# Antibody Fv variants against a rubrerythrin diiron-binding domain-containing protein

The starting design was an antibody Fv whose heavy chain (HC) and light chain (LC) sat across a largely helical face of a rubrerythrin diiron-binding domain-containing protein. All structures were predicted, and binding outcomes were computed from them rather than measured.

Target: MVIIKKLSKMIGEELNDAEKYIECALKYKDEHPALAKLFAALSSEEMEHHNRLHAAVVQIINEYRQTQGEPPEAMQAVYDYVHEQQIEKATEIKLMQATFREP

Starting design: VH: EVQLVQSGAEVKKPGESLKISCKGSGYISKYDTTGWVRQMPGKGLEWMGDIYPYFSAATYSEKFKVQVTISADKSISTAYLQWSSLKASDTAMYYCARTAKIGGPYQGRAYFYWGQGTLVTVSS VL: DIVMTQTPLSLSVTPGQPASISCRSSQSLVDEYGLTLLHWYLQKPGQSPQLLIYKASKRASGVPDRFSGSGSGTDFTLKISRVEAEDVGVYYCSQAVVLPITFGQGTKVEIK

Co-folded model of the target and the binder:
């Protein structure tokens, strides 16, 4: 339970970092193209960190259900709400990355 | 509530330049895009490209990439579609469309708001 | 480019009867995070397009609940449970999972 809260926070931090990098890539695409390309690559690396942490959270929750049963309903609702927001943000970051790659 | 108001109908000759506008109301977030959609007489919808006005970052369909320029001035909430040299085949209705945040999270490049359209007629 | 194929291209419906429009994509419209980026638009005669359904199944604000979207992967359906006169126009599906954004050919719905 405490570990899920920590991982969820770390996932949020990875998404924020990935977003900041892709924003810089889009902003400087014309003015500093080599630097912008580096920012786009760093954004992709942060998204990979997000993907790994998310997979870890899913695994921990599945193991908890197998051994402990369902989490309290209020806790589950808050987690589901935060998770949905995070995957929607991840999708937006990927669409920004796609915009950068298209000339 | 967002309203998109496009510039008025244009009658042009081949070879002339043209810049049409799409003015939106309200705040433009870093997640918002404004897209341009062509509809030739009696035909379906064709995506030409879009722009993130916050970053001035445009993307084009390959078909239109050389033929038009998409730009924006976020200080006046306006996106533009521009031709340097019109052809008769550019005769069409041109719509602008904008994404939105609805109730919070990002909604996946769905165009929630559409302008009224700008009819461009190119003839000799 | 993802090709979007609509069937039928034209549909004539008696008022009060159901209508169904199919949209098939050349590739999956589910992104790597599990979101489906398939949208439905209606263009009424002489009007701009308007959003009806986004992310396959969510109704846009102000859209009557007689409109519903379903499907997953590459096969999608828009249903109108009871067609009304105001529902006439051309219906387009659209994908936004991969640039360029692409539209189906359109399905013209008319009242018989």
């Amino acid at each position: 339970m405490v570990i899920i809260k920590k991982l969820s926070k770390m996932i949020g931090e990875e998404l924020n970092d990935a977003e900041k990098y892709i924003e810089c890539a889009l902003k400087y695409k014309d003015e500093h193209p080599a630097l912008a390309k580096l920012f786009a690559a760093l954004s992709s690396e942060e998204m990979e960190h997000h993907n790994r942490l998310h997979a870890a959270v899913v695994q921990i929750i599945n193991e908890y259900r197998q051994t402990q049963g369902e989490p309290p309903e209020a806790m589950q609702a808050v987690y589901d709400y935060v998770h949905e927001q995070q995957i929607e943000k991840a999708t937006e970051i990927k669409l920004m990355q796609a915009t950068f790659r298209e000339p | 509530e967002v309203q998109l108001v496009q510039s008025g109908a244009e009658v042009k000759k081949p070879g002339e330049s043209l810049k049409i506008s799409c003015k939106g109301s309200g705040y433009i977030s870093k997640y918002d895009t404004t897209g341009w959609v062509r509809q030739m007489p009696g035909k379906g919808l064709e995506w030409m490209g879009d722009i993130y006005p916050y970053f001035s970052a445009a993307t084009y369909s390959e078909k239109f990439k050389v033929q038009v320029t998409i730009s924006a001035d976020k200080s006046i909430s306006t996106a533009y579609l521009q031709w340097s040299s019109l052809k008769a085949s550019d005769t069409a209705m041109y719509y602008c469309a904008r994404t939105a945040k609805i109730g919070g999270p990002y909604q996946g490049r769905a165009y929630f708001y559409w302008g009224q359209g700008t009819l461009v007629t190119v003839s000799s | 480019d993802i090709v979007m194929t609509q069937t039928p291209l034209s549909l004539s419906v008696t008022p009060g009867q159901p209508a169904s429009i199919s949209c098939r994509s050349s590739q999956s419209l589910v992104d790597e995070y599990g979101l489906t980026l398939l949208h439905w638009y209606l263009q009424k005669p002489g009007q701009s397009p308007q959003l009806l359904i986004y992310k396959a199944s969510k109704r846009a604000s102000g859209v009557p609940d007689r409109f519903s979207g379903s499907g997953s992967g590459t096969d999608f359906t828009l249903k109108i449970s009871r067609v009304e006169a105001e529902d006439v126009g051309v219906y387009y599906c659209s994908q936004a999972v991969v640039l360029p954004i692409t539209f189906g050919q359109g399905t013209k719905v008319e009242i018989k």

Numbering is sequential along each chain. Binder residues carry an HC or LC prefix, and unprefixed residues belong to the target.

HC Lys30 formed salt bridges with Glu19 and Glu23, while HC Tyr31, HC Tyr52 and HC Phe55 together covered Leu26, Met96 and neighbouring residues. HC Tyr106 lay against Thr91, Glu92 and Leu95. LC Tyr33 reached from Met47 and His50 to Ala90 and Lys94, and LC Lys55 paired with Glu88.

## 1. HC A57L and HC T59N

Predicted status of HC A57L with HC T59N: affinity greatly diminished versus the starting design. In CDR-H2, HC Ala57 had touched Leu26 and HC Thr59 had touched Glu102. The variant could not be placed reliably, so its contacts offered no explanation, and the pair was dropped without either edit being singled out.

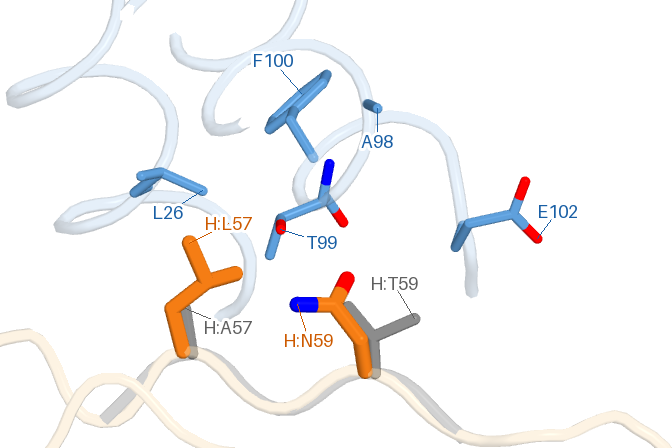
HC A57L and HC T59N overlaid on the earlier pose near Leu26, Thr99 and Glu102, with old side chains gray, new ones orange and target residues blue. Dashes in these pictures mark polar contacts in a single prediction; the text follows the consensus of the predictions, so the two can differ.

## 2. HC Y52T

The HC Y52T change seemed to hurt predicted binding severely. The CDR-H2 tyrosine had rested on Met96 and Thr99, and no dependable pose emerged without it. Threonine was probably too short to replace the ring's packing surface, and tyrosine was kept.

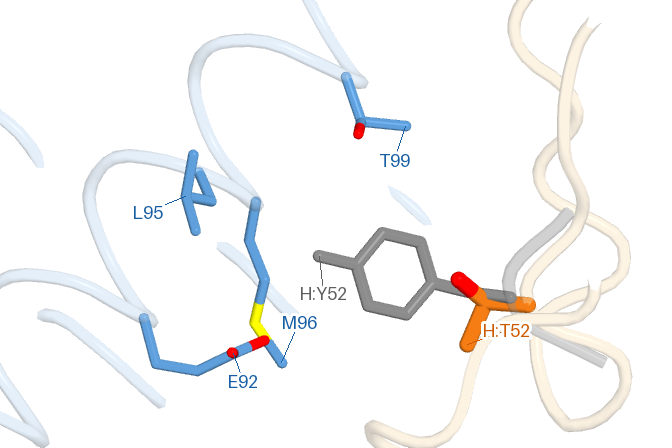
HC Y52T overlaid on the earlier pose near Leu95, Met96 and Thr99.

## 3. HC Y31K and HC Y52R

For binding to the target, HC Y31K with HC Y52R was predicted to be highly detrimental. HC Tyr31 in CDR-H1 had hydrogen-bonded to Glu19 and packed against Glu19, Glu92 and Met96. The edits therefore removed two rings from Met96, and the resulting pose was uncertain. Loss of HC Tyr52 may have sufficed, as in design 2. Neither edit was kept.

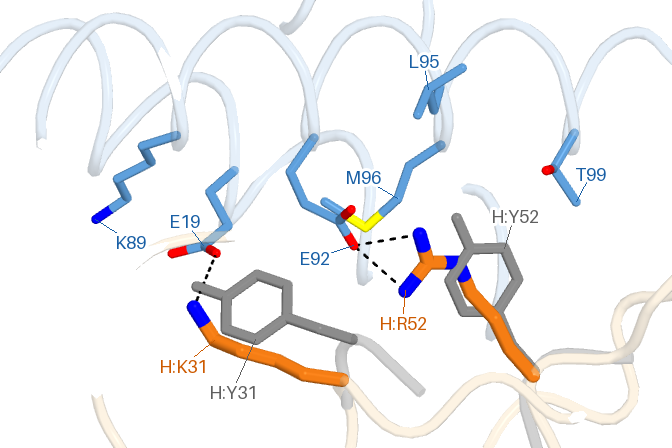
HC Y31K and HC Y52R with Glu19, Glu92, Met96 and Thr99.

## 4. LC L35Y

Our model estimated that LC L35Y diminished binding. The CDR-L1 leucine had fitted against Glu88 and Thr91, whereas the variant had no well-defined placement. A larger, rigid ring may not have fitted so close to the helix. Leucine stayed.

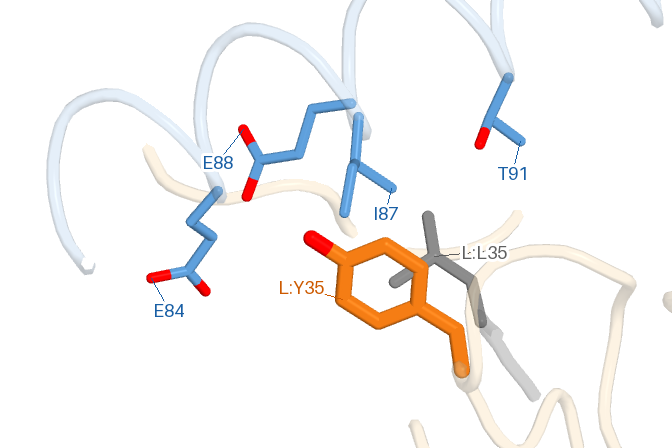
LC L35Y with Glu84, Ile87, Glu88 and Thr91.

## 5. LC P100R

We evaluated LC P100R, and this binder was predicted to bind far more strongly than the running best. The CDR-L3 proline had made no consistent contact, but arginine formed a salt bridge with Glu102 in a target loop. Its length and positive charge likely suited that carboxylate.

LC Leu99 also gained contact with Glu102, HC Arg109 exchanged a hydrogen bond to Thr99 for packing against Leu95, and HC Ala57 lost its packing with Leu26. This design became the running best.

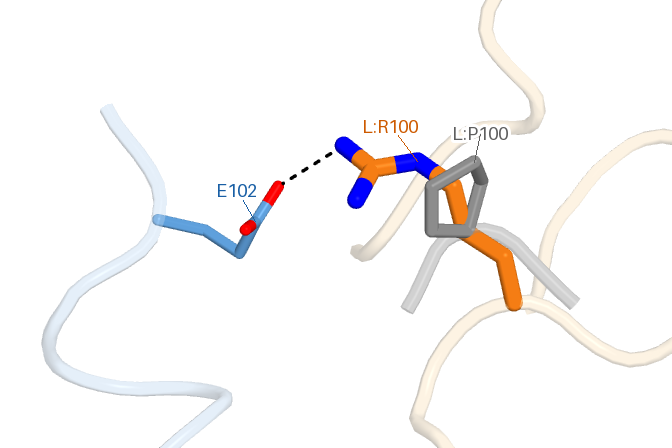
LC P100R with Glu102.

## 6. HC K30H

Predicted status of HC K30H: affinity roughly retained from the running best. In CDR-H1, histidine replaced the salt bridge to Glu23 with a hydrogen bond and still lay against that residue. A polar partner apparently sufficed here, but lysine was kept.

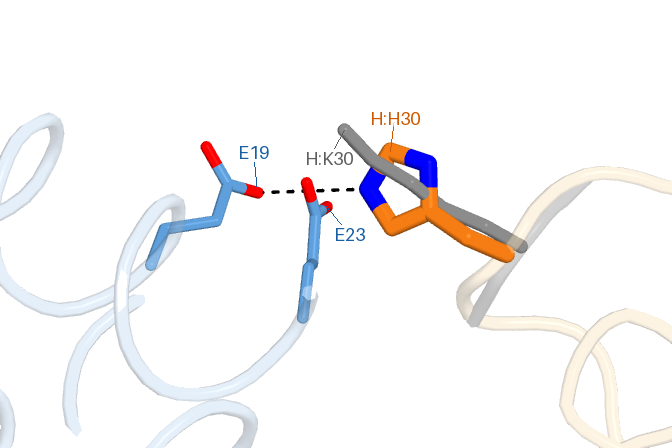
HC K30H with Glu19 and Glu23.

## 7. HC G103N and LC L99F

Together, HC G103N and LC L99F seemed to hurt modelled binding. HC position 103 in CDR-H3 made no lasting contact before or after. LC Leu99 had touched Ala98, Thr99 and Glu102, whereas phenylalanine reached only Glu102. Although HC Thr59 gained contact with Thr99, LC Arg100 lost its salt bridge. The ring may have disturbed its neighbour, but the edits were not tested separately. Both were dropped.

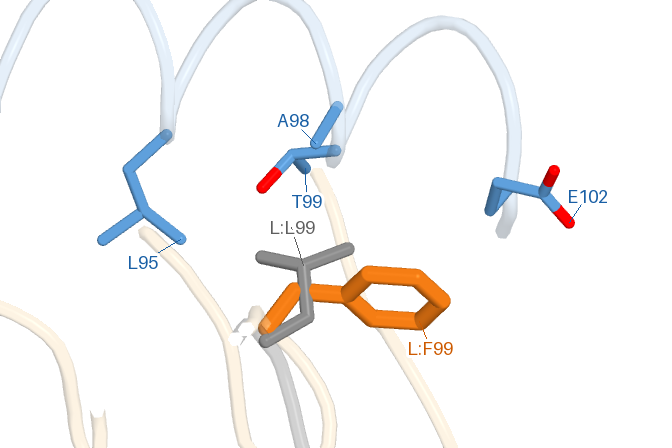
LC L99F with Leu95, Ala98, Thr99 and Glu102.

## 8. HC K101R

For binding to the target, HC K101R was computed to be essentially neutral. The CDR-H3 lysine had no stable contact, while arginine lay against Glu92 and formed a salt bridge with it. The contacts did not explain why this brought no gain, and lysine remained.

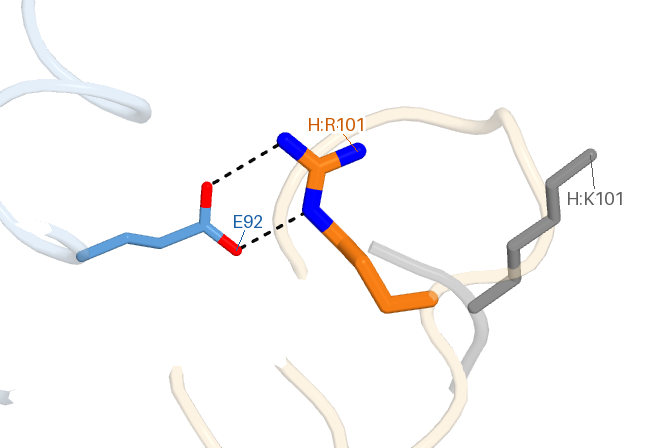
HC K101R with Glu92.

## 9. HC F55N

Our model estimated that HC F55N sharply diminished binding. The CDR-H2 phenylalanine had spanned Glu23, Leu26 and Met96, but asparagine only grazed the latter two. A small polar amide was presumably poor cover for this hydrophobic patch, and the edit was discarded.

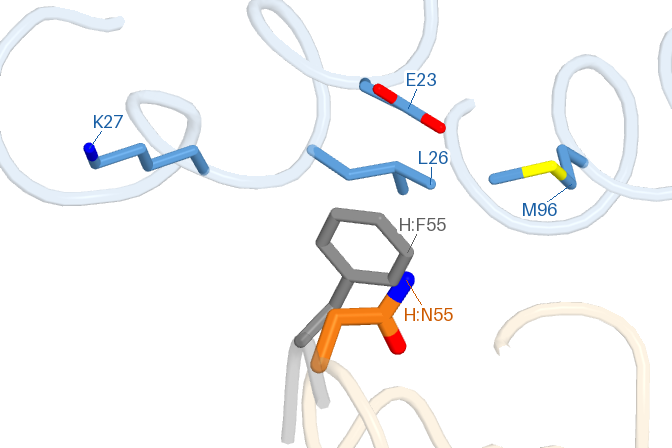
HC F55N with Glu23, Leu26, Lys27 and Met96.

## 10. LC Y33R and LC L99H

We evaluated LC Y33R with LC L99H, and predicted binding was weaker than for the running best. LC Tyr33 in CDR-L1 had contacted Met47, His50, Ile87, Ala90, Thr91 and Lys94 and hydrogen-bonded to Asn51. Arginine kept only Ile87 and Ala90. LC His99 still touched Ala98 and gained a hydrogen bond to the Glu102 backbone, but no longer packed against Thr99 or Glu102. Reduced packing at either site could have been responsible, and neither edit was kept.

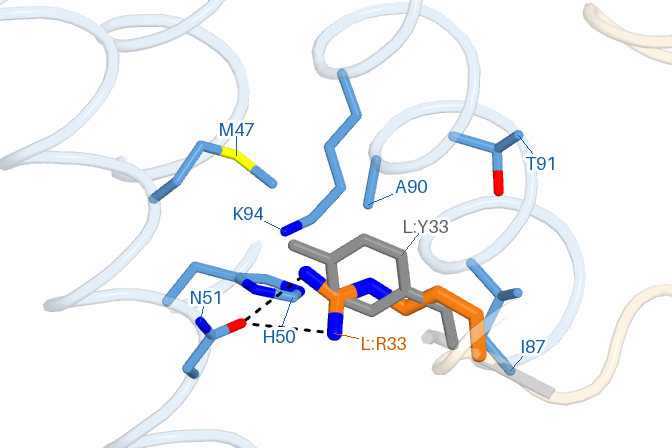
LC Y33R with Met47, His50, Asn51, Ile87 and Ala90.

## 11. HC Y31K and LC D31N

Predicted status of HC Y31K with LC D31N: affinity improved over the running best. HC Lys31 gave up tyrosine's hydrogen bond and its packing with Glu92 and Met96, but formed salt bridges with Glu19 and Glu92. LC Asn31 in CDR-L1 preserved the hydrogen bond to Thr91, and HC Phe55 gained contact with Lys27.

Both edits made the binder more positive, which plausibly suited this acidic face, though their contributions were not separated. The result also suggested that HC Y52R had been the main liability in design 3. Both edits joined LC P100R in the running best.

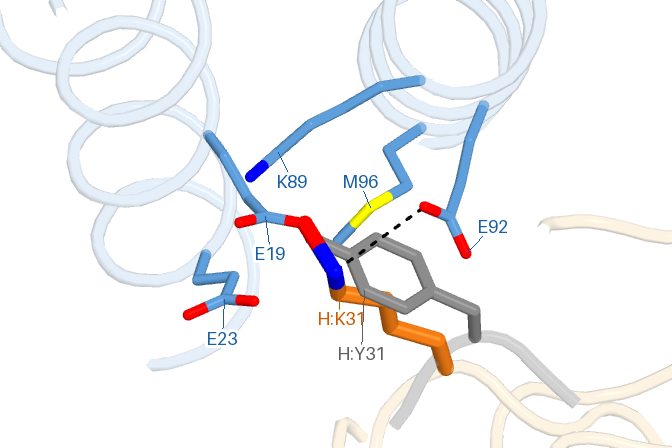
HC Y31K with Glu19, Glu23, Glu92 and Met96.

## 12. LC N31K and LC R100H

The LC N31K and LC R100H changes seemed to hurt predicted binding. LC Lys31 lost the hydrogen bond to Thr91, and LC Tyr33 also lost contact with that residue. Shorter than arginine and mostly uncharged, LC His100 merely brushed Glu102 where there had been a salt bridge. Either edit could have caused the decline, and both were dropped.

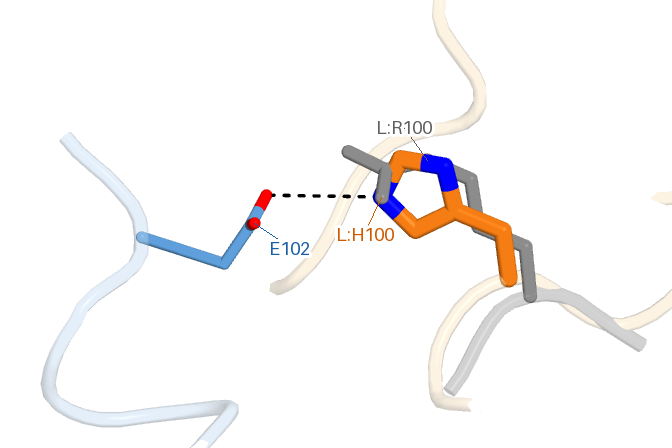
LC R100H with Glu102.

## 13. HC P105R

For binding to the target, HC P105R was predicted to be beneficial. The CDR-H3 proline had only skimmed Glu88. Arginine formed salt bridges with Glu84 and Glu88 and lay along Gln85 and Glu88. Engaging two carboxylates a helical turn apart apparently outweighed the loss of the salt bridge between LC Glu32 and Lys94. The edit was carried forward.

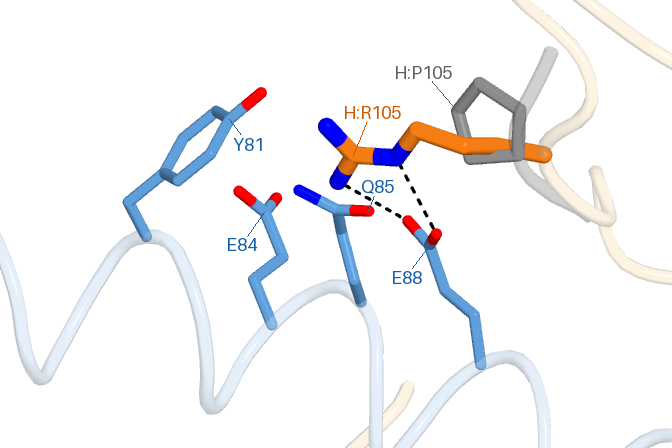
HC P105R with Tyr81, Glu84, Gln85 and Glu88.

## 14. HC A57T

Our model estimated that HC A57T left binding about the same. Alanine had made glancing contact with Leu26 and Thr99, while threonine settled against Thr99. The added contact appeared to matter little, and alanine stayed.

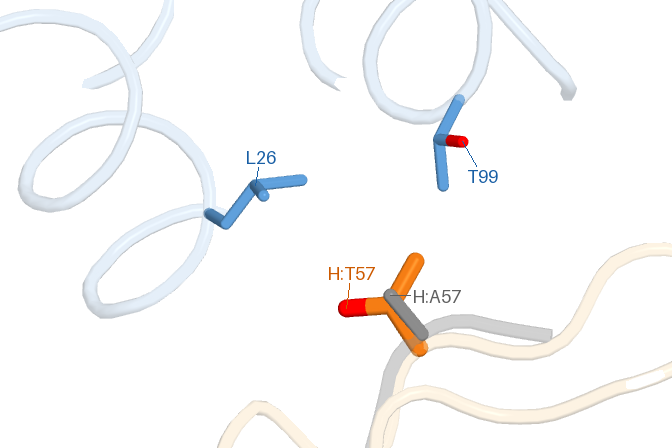
HC A57T with Leu26 and Thr99.

## 15. HC A57I

We evaluated HC A57I, and this binder was expected to bind about as strongly as the running best. Isoleucine reached further than alanine to pack against Leu26 and Lys29, while HC Lys31 lost its salt bridge with Glu92. The edit was not adopted.

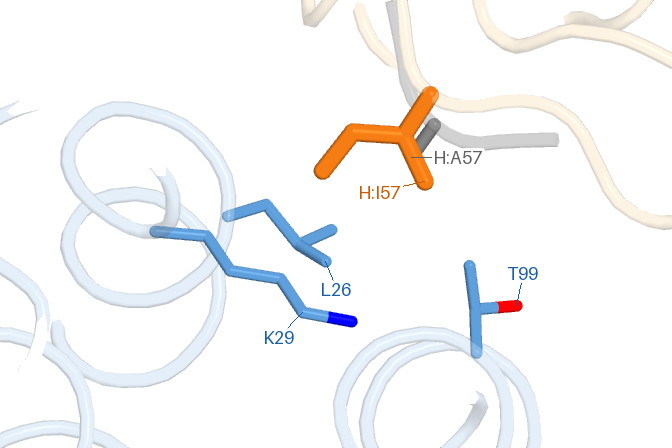
HC A57I with Leu26, Lys29 and Thr99.

## 16. HC A57L

Predicted status of HC A57L: affinity approximately retained from the running best. Leucine also reached Leu26 and Lys29, again suggesting a tolerant position where extra packing added little. The decline in design 1 thus more likely arose from HC T59N or the combination, although the background had since changed. Alanine was kept.

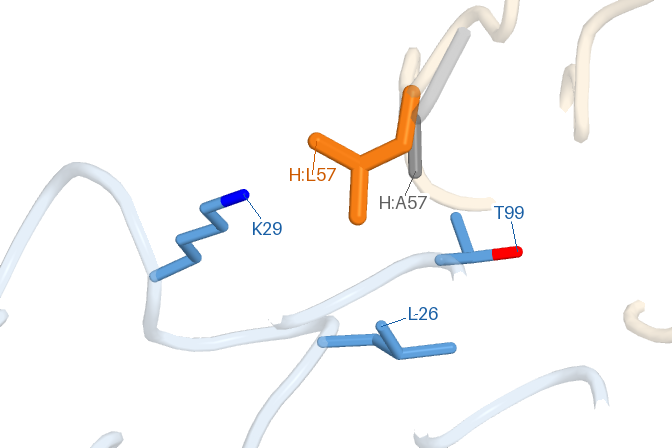
HC A57L with Leu26, Lys29 and Thr99.

## Final design and target preferences

Design 13 was the best overall, with predicted binding far stronger than that of the start and a confidently modelled interface. It carried HC Y31K, HC P105R, LC D31N and LC P100R.

Final design: VH: EVQLVQSGAEVKKPGESLKISCKGSGYISKKDTTGWVRQMPGKGLEWMGDIYPYFSAATYSEKFKVQVTISADKSISTAYLQWSSLKASDTAMYYCARTAKIGGRYQGRAYFYWGQGTLVTVSS VL: DIVMTQTPLSLSVTPGQPASISCRSSQSLVNEYGLTLLHWYLQKPGQSPQLLIYKASKRASGVPDRFSGSGSGTDFTLKISRVEAEDVGVYYCSQAVVLRITFGQGTKVEIK

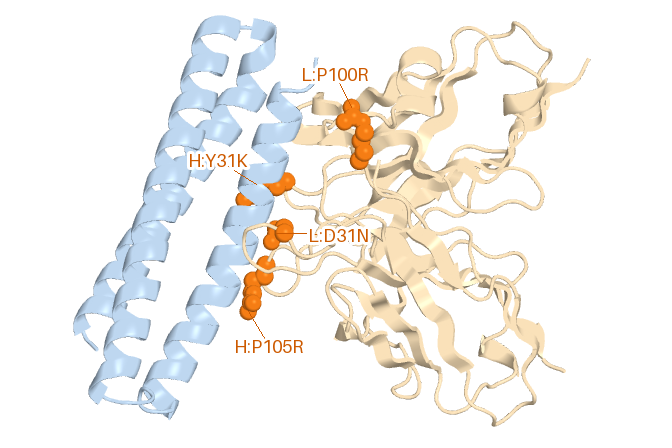
The final complex, with the target pale blue, the binder pale orange and side chains differing from the start as orange spheres.

The predictions favored long, positive side chains facing the target's glutamates: LC Arg100 at Glu102, HC Arg105 at Glu84 and Glu88, and HC Lys31 among Glu19, Glu23 and Glu92. The last was favored alongside LC Asn31, a neutral hydrogen-bond partner for Thr91. They also favored aromatic rings at HC 52 and HC 55 over Leu26, Met96 and Thr99, leucine at LC 35 and, on the evidence of paired edits, tyrosine at LC 33 and leucine at LC 99.

The changes to avoid, by these predictions, were replacing those rings with small polar or charged side chains and enlarging those leucines into rings, as well as the combinations that included HC T59N or broke the contacts with Thr91 and Glu102. Histidine at HC 30, arginine at HC 101 and extra bulk at HC 57 were tolerated but offered no computed advantage.